Biochemist: A cysteine sits on a helix at this site, near a tryptophan. It belongs to our target, a DUF3887 domain-containing protein from Eubacteriales.

Target: MNVPINSKEFTDFISDNNLFQLTQEKLTTCLKNWWTHDKAAFLEDMNADLETVLKKYNFENDGVSFSKSYSYDPPMDYISVWIHIFDEENNYICEYTAFYDLELQIFDDKIK

Starting nanobody: QVQLQQSGGGLVQAGGSLRLSCAASGRTSSIHAMGWFRQAPGKEREFVGGILLFSGITTYADSVRGRFTISRDDAKATVYLQMNSLKPEDTAVYYCATTLKYGTISGESSYDIWGQGTQVTVSS

Predicted complex (target, then binder):
């Protein structure tokens, strides 16, 4: 039995396409949009203003997955990339996930 | 229920600009994304661009990237398609669409609520 995954190819794909850098840029756009449209929720959930989050918080590249979802018709192959966000004191705050199609176009994202 | 009302189409000369509007009404806090599609005579409907409403991130088809821009006005629950540097091949009926469910932003089947369509004609 051969699992259809080659670890080196997977690692190379992530670095060659700068998936974490791309996702850090999406996260920045998301944070700026959130601040603009719901400052009160941002302050409550992030415990700081936008400037502090962008300049002082730690954004740790955490993972990538390739997935096939049968919840769609037809089934959809996609890539998810997630980043963990920590405050200045290294307390866990939240996780950002971006979802990409196989052409690396984002089609969804979330924070939890 | 969510309903979509489109406006802003018309006739324009090549090189010109138009702005299309898509106003949402009803339970608009439930929508997650807005997409723009177009259908030229004798062709299948194709994706033009879309926006993720929480993050504000936009995505565009290659044929319009750099010429078309999606923006929004949250107070009016309205999304806009600004079309610049228009070409005769941009002539089509343009549709906005939204969904209450998750799906691919470029996939037509991801959208279950559609606007009525707006004709855009680009003359040479």
């Amino acid at each position: 039995m051969n699992v259809p995954i080659n670890s080196k190819e997977f690692t190379d794909f992530i670095s060659d396409n700068n998936l974490f850098q791309l996702t850090q840029e999406k996260l920045t756009t998301c944070l700026k949009n959130w601040w603009t449209h719901d400052k009160a929720a941002f302050l409550e959930d992030m415990n700081a203003d936008l400037e502090t989050v962008l300049k002082k918080y730690n954004f740790e590249n955490d993972g990538v997955s390739f997935s096939k979802s049968y919840s769609y018709d037809p089934p959809m192959d996609y890539i998810s990339v997630w980043i963990h966000i920590f405050d200045e004191e290294n307390n866990y705050i939240c996780e950002y996930t971006a979802f990409y199609d196989l052409e690396l176009q984002i089609f969804d994202d979330k924070i939890k | 229920q969510v309903q979509l009302q489109q406006s802003g189409g018309g006739l324009v000369q090549a090189g010109g600009s138009l702005r299309l509007s898509c106003a949402a009404s009803g339970r608009t806090s439930s929508i997650h994304a807005m997409g723009w599609f177009r259908q030229a005579p004798g062709k299948e409907r194709e994706f033009v661009g879309g926006i993720l409403l929480f993050s504000g991130i936009t995505t565009y088809a290659d044929s319009v990237r750099g010429r078309f821009t999606i923006s929004r006005d949250d107070a009016k629950a309205t999304v806009y398609l600004q079309m610049n540097s228009l070409k005769p091949e941009d002539t089509a009926v343009y549709y906005c669409a939204t969904t209450l469910k998750y799906g691919t932003i470029s996939g037509e089947s991801s959208y279950d609520i559609w606007g009525q369509g707006t004709q855009v004609t680009v003359s040479s």

How are the variants judged?

Structural biologist: Structures and binding changes alike are computed, not measured, and reflect how a model rates each predicted interface. Numbering runs sequentially along each chain, without an antibody scheme.

Biochemist: The first round is L52E. The binder's Leu52, in CDR2, rests against target Ile106, Phe107 and Asp108.

Structural biologist: It is predicted to bind more weakly. No reliable pose emerges, but a carboxylate probably suits neither the hydrophobic pair nor the aspartate.

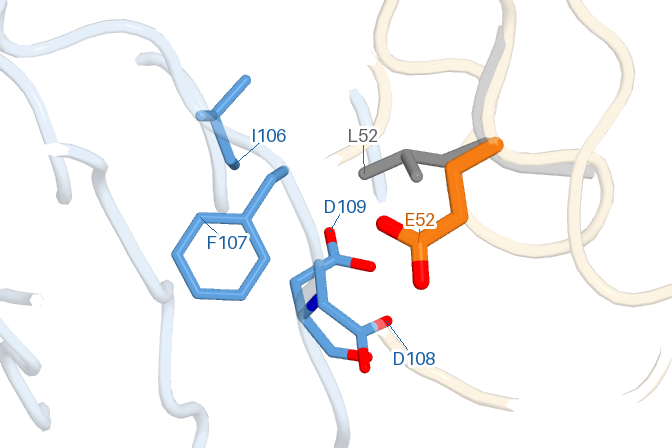
L52E near target Ile106, Phe107 and Asp108, with the old side chain gray, the new one orange and target residues blue. These views use one predicted model apiece and draw its polar contacts as dashes; some don't hold up in repeat predictions, and the text doesn't count them.

Biochemist: What about F54Y? This CDR2 phenylalanine lies against target Cys30 and has a backbone hydrogen bond to Asn33.

Structural biologist: The calculation disfavors it. The pose is uncertain, leaving the cost of one added hydroxyl unexplained.

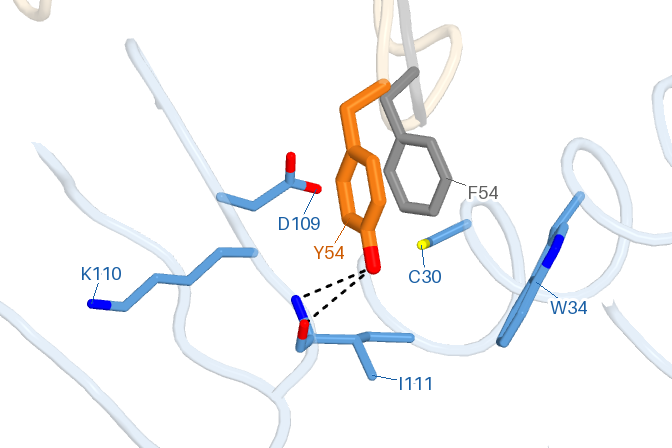
F54Y near target Cys30, Trp34 and Asp109.

Biochemist: And F54S, at the same contact with Cys30?

Structural biologist: It comes out behind in the prediction, again without a dependable pose. Serine may be too short to cover that surface.

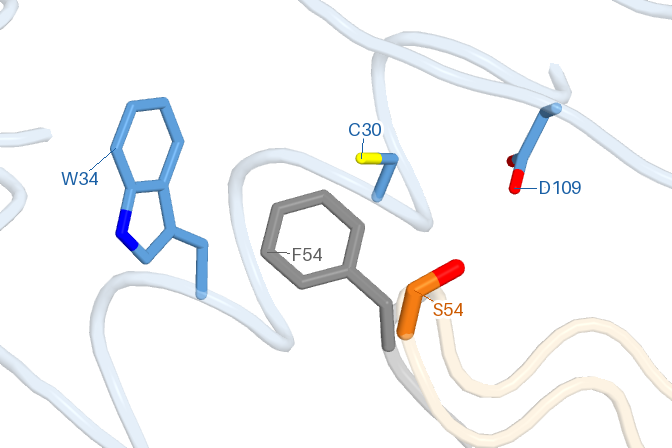
F54S near target Cys30, Trp34 and Asp109.

Biochemist: L52F+G103L changes the leucine on target residues 106 to 108 and a CDR3 glycine that grazes target Tyr72 and Phe107.

Structural biologist: The modelled interface deteriorates. Either larger residue might crowd the target, but the model cannot place the binder confidently.

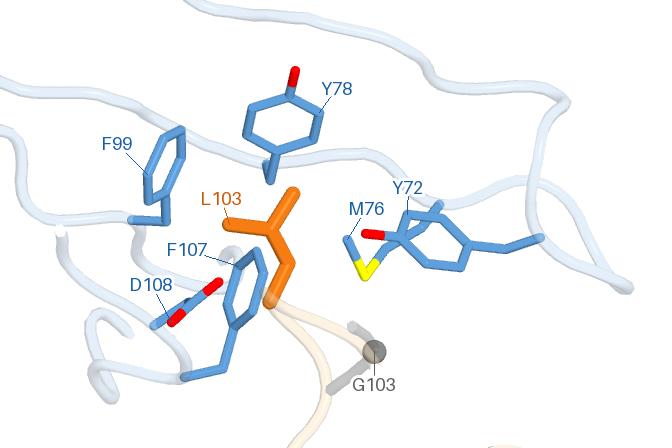
G103L near target Tyr72, Met76 and Phe107.

Biochemist: L52R puts a positive charge where leucine meets target Ile106, Phe107 and Asp108.

Structural biologist: It is predicted to destabilize the complex, and the pose is unclear. With both charges disfavored, leucine's compact hydrophobic shape seems to matter.

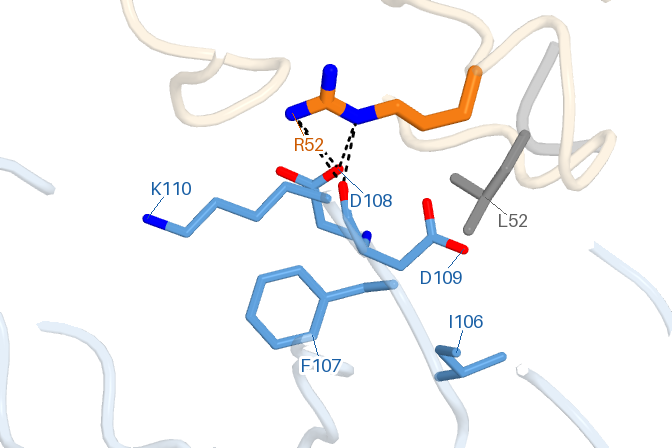
L52R near target Ile106, Phe107 and Asp108.

Biochemist: F54Y+S55V alters two neighbors on target Cys30. The serine also hydrogen-bonds to target Asp109.

Structural biologist: The pair is disfavored by the calculation, with no trustworthy pose. Valine cannot make that side-chain bond, but F54Y already fell behind alone, so valine's share is unknown.

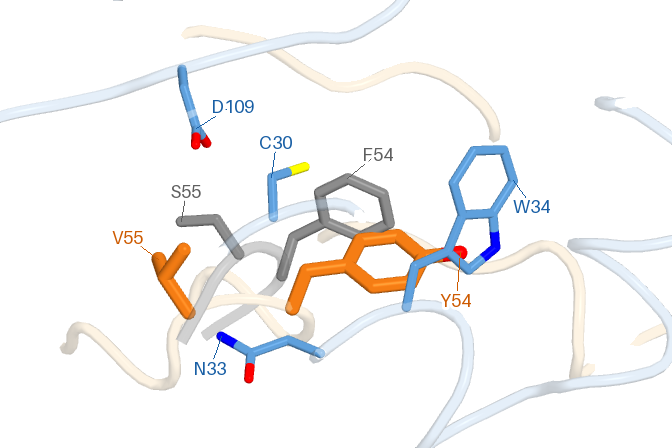
F54Y+S55V near target Cys30, Asn33 and Asp109.

Biochemist: Next is I105L in CDR3, where isoleucine only brushes target Ile106 and Phe107.

Structural biologist: This is predicted to bind more tightly and becomes the current lead. Leucine settles against Phe107, perhaps because branching farther from the backbone fits the ring better. The binder's framework Asp74 also gains packing against target His37.

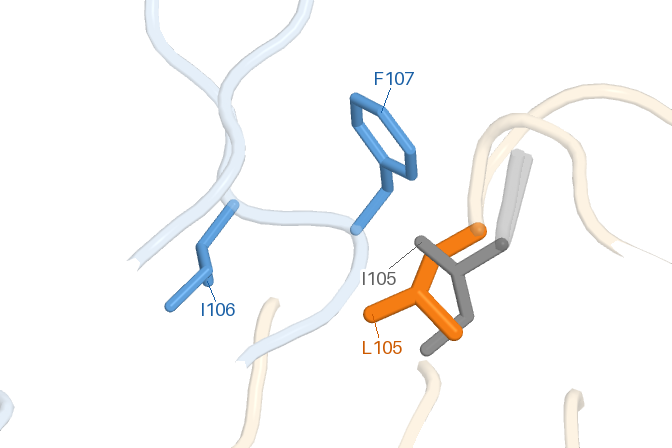
I105L near target Ile106 and Phe107.

Biochemist: T59N+L105A changes that leucine on Phe107 and a CDR2 threonine now just skimming target Gln105 and Ile106.

Structural biologist: It comes out behind the current lead in the prediction. Asn59 hydrogen-bonds to the Ile106 backbone, but Ala105 hardly reaches Phe107. The binder also loses Leu52's packing on Ile106 and Tyr102's backbone bond to Tyr72. Lost packing may outweigh the new bond, though the substitutions aren't separated.

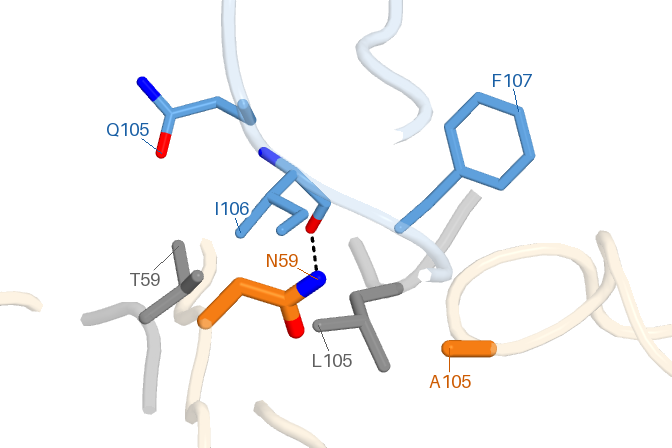
T59N+L105A near target Gln105, Ile106 and Phe107.

Biochemist: What of F54R+G56R? Phe54 now contacts target Cys30 and Trp34 and keeps its backbone bond to Asn33, while Gly56 lightly touches Thr29 and Asn33.

Structural biologist: The modelled interface improves, and both are carried forward. Arg54 hydrogen-bonds to the Asp109 backbone. Arg56 lies along Asn33 and His37, with a backbone bond to Asn33. Elsewhere, binder Ser55 gains a backbone bond to Asn33, His32 packs against Asp108, and Thr104 against Asp101. The wider footprint probably helps, but neither arginine can be credited alone.

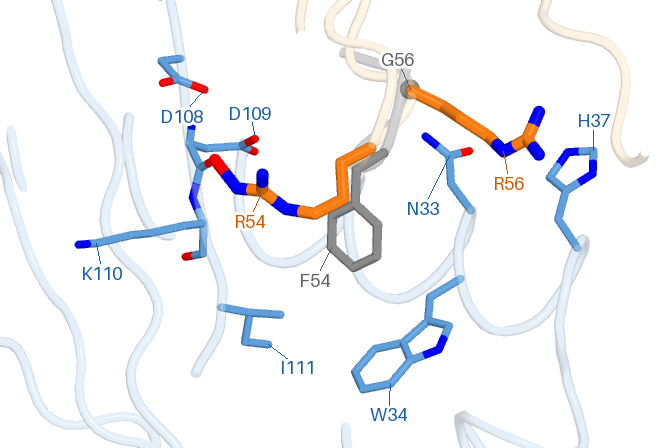
F54R+G56R near target Asn33, His37 and Asp109.

Biochemist: R56T+Y102I replaces that arginine on Asn33 and His37, plus a CDR3 tyrosine with packing and a backbone bond to target Tyr72.

Structural biologist: It is predicted to bind far more weakly. No convincing pose remains; shortening both side chains may remove two supports at once.

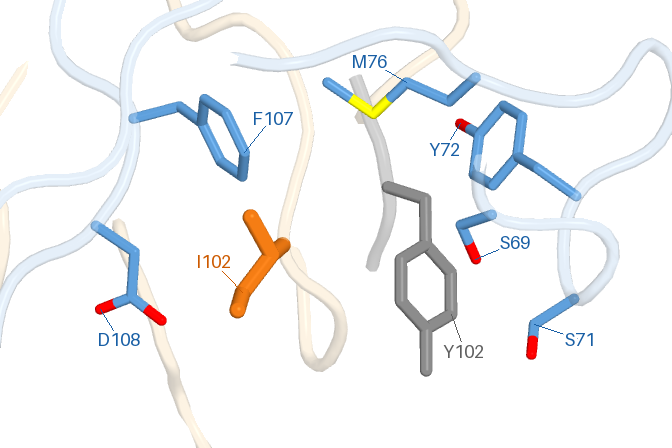
Y102I near target Tyr72, Met76 and Phe107.

Biochemist: And G103L+T104S? The glycine makes glancing contact with target Tyr72, Met76 and Phe107, and the threonine sits against Asp101.

Structural biologist: The calculation strongly disfavors it, and the pose is unresolved. Both variants containing G103L fare poorly, suggesting the loop needs glycine's small size or flexibility, although each carries a second substitution.

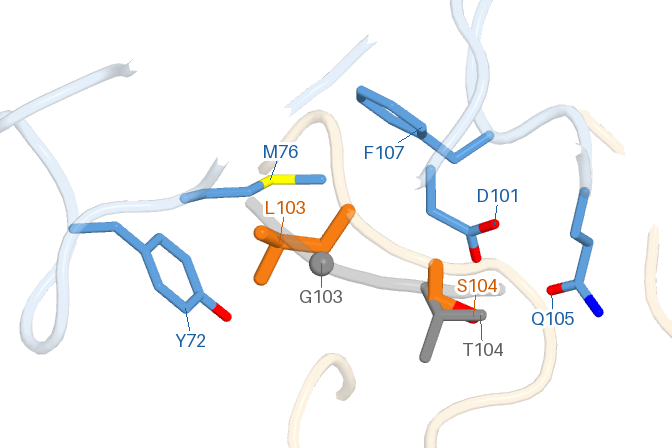
G103L+T104S near target Tyr72, Asp101 and Phe107.

Biochemist: T104K changes only the threonine against target Asp101.

Structural biologist: The prediction is about level, so the current lead stays. Lysine keeps that contact and adds a salt bridge to target Glu103. The cost of shedding water may offset the attraction.

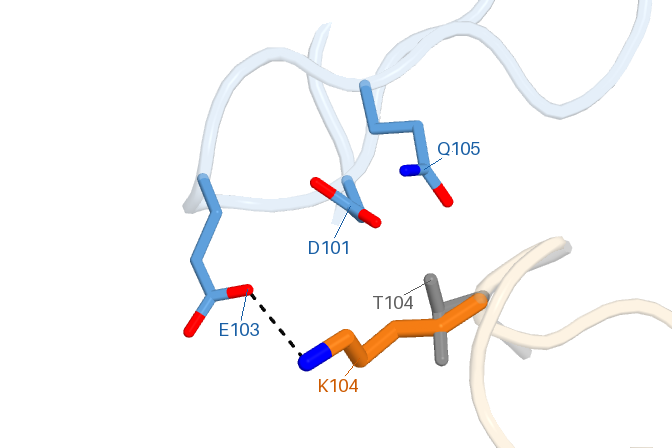
T104K near target Asp101, Glu103 and Gln105.

Biochemist: How does Y102V do, replacing the tyrosine on target Tyr72?

Structural biologist: It is predicted to destabilize the complex. Valine contacts Phe107 and Asp108 instead, and binder Ile57 loses its packing on Thr29. A short branched residue apparently cannot replace the ring against Tyr72.

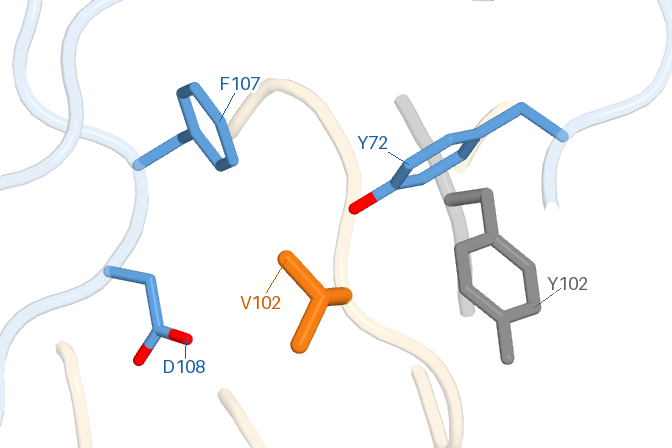
Y102V near target Tyr72, Phe107 and Asp108.

Biochemist: R54M exchanges the arginine bonded to the backbone of target Asp109.

Structural biologist: It comes out ahead in the prediction and is kept. Methionine nestles against Cys30, Asp109 and Lys110. Nonpolar packing here seems worth more than arginine's hydrogen bond.

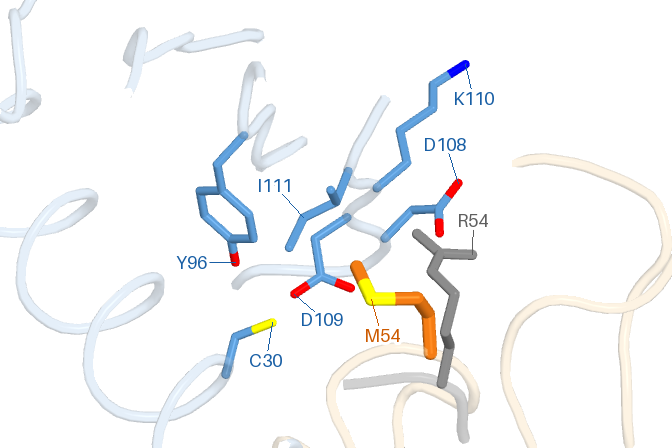
R54M near target Cys30, Asp109 and Lys110.

Biochemist: Then H32Y+S106T. The CDR1 histidine hydrogen-bonds to the target's Phe107 backbone and leans on Asp108, while the CDR3 serine grazes target Gln105.

Structural biologist: The modelled interface deteriorates sharply, with no credible pose. Tyrosine may be too long to preserve histidine's bond, but the threonine could contribute too.

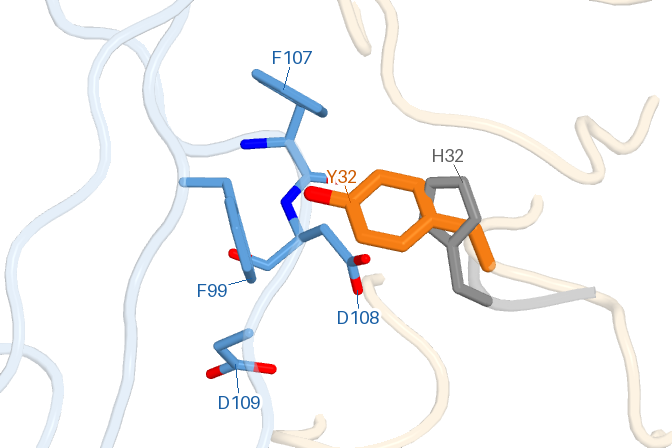
H32Y near target Phe107, Asp108 and Asp109.

Biochemist: What about K101V, where the CDR3 lysine lies against target Tyr72?

Structural biologist: It is predicted to bind much more weakly. Valine makes no persistent target contact, and binder His32 loses its bond to Phe107. A branched residue may reshape the loop, though the contacts don't fully explain so large a drop.

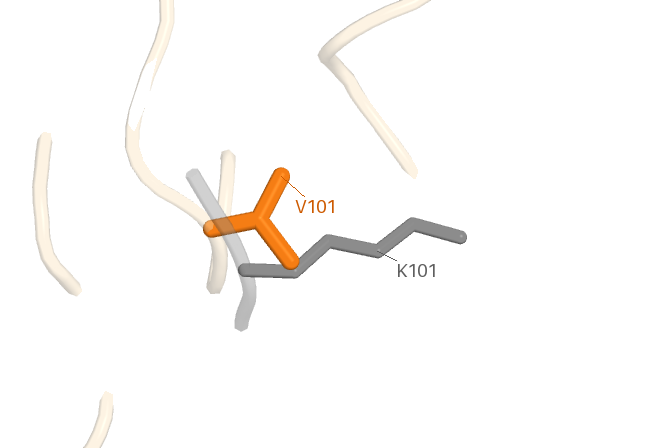
K101V, with no target residue close enough to draw.

Biochemist: M54W+T104K replaces the methionine on target Cys30, Asp109 and Lys110 and the threonine on Asp101.

Structural biologist: The pair is predicted to stabilize the complex and becomes the current lead. Trp54 packs against Cys30, Trp34 and Ile111, and Lys104 forms salt bridges with Asp101 and Glu103. Binder Lys101 loses its Tyr72 contact, while Tyr102 loses its backbone bond to Tyr72 and its packing on Phe107. T104K alone made little difference earlier, which points toward the broad indole, but tryptophan is never assessed by itself.

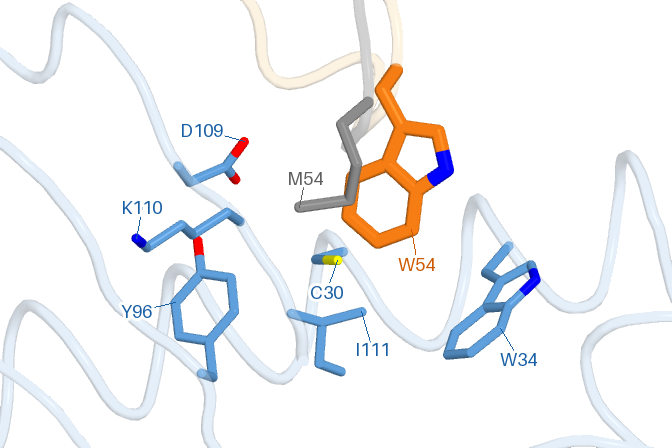
M54W near target Cys30, Trp34 and Ile111.

Biochemist: Which design is best overall?

Structural biologist: That one, carrying F54W+G56R+T104K+I105L relative to the start. It is predicted to bind far more tightly than the original, with a confidently modelled interface.

Final nanobody: QVQLQQSGGGLVQAGGSLRLSCAASGRTSSIHAMGWFRQAPGKEREFVGGILLWSRITTYADSVRGRFTISRDDAKATVYLQMNSLKPEDTAVYYCATTLKYGKLSGESSYDIWGQGTQVTVSS

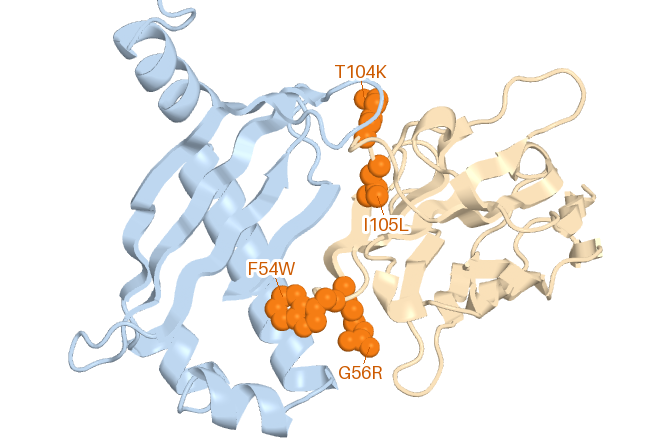
The final complex, with the target pale blue, the binder pale orange and side chains that differ from the start as orange spheres.

Biochemist: So what does this target want from a binder?

Structural biologist: The predictions favor an interface built around CDR2: leucine at 52 against target residues 106 to 108, and a large nonpolar side chain at 54 against Cys30, with tryptophan also reaching Trp34 and Ile111. Ser55 bonds to target Asp109, the long Arg56 covers Asn33 and His37, and Ile57 packs against Lys26, Thr29 and Ile106. Binder His32 and Asp74 add hydrogen bonds to the Phe107 backbone and His37.

In CDR3, they favor lysine at 101, an aromatic ring at 102 against target Tyr72, Pro74 and Met76, and leucine at 105. Lysine at 104 complements target Asp101 and Glu103, though its own benefit is uncertain.

They disfavor either charge at 52, serine or tyrosine at 54, and valine at 101 or 102. Bulkier residues at 32 and 103 also look risky, on the evidence of paired substitutions only.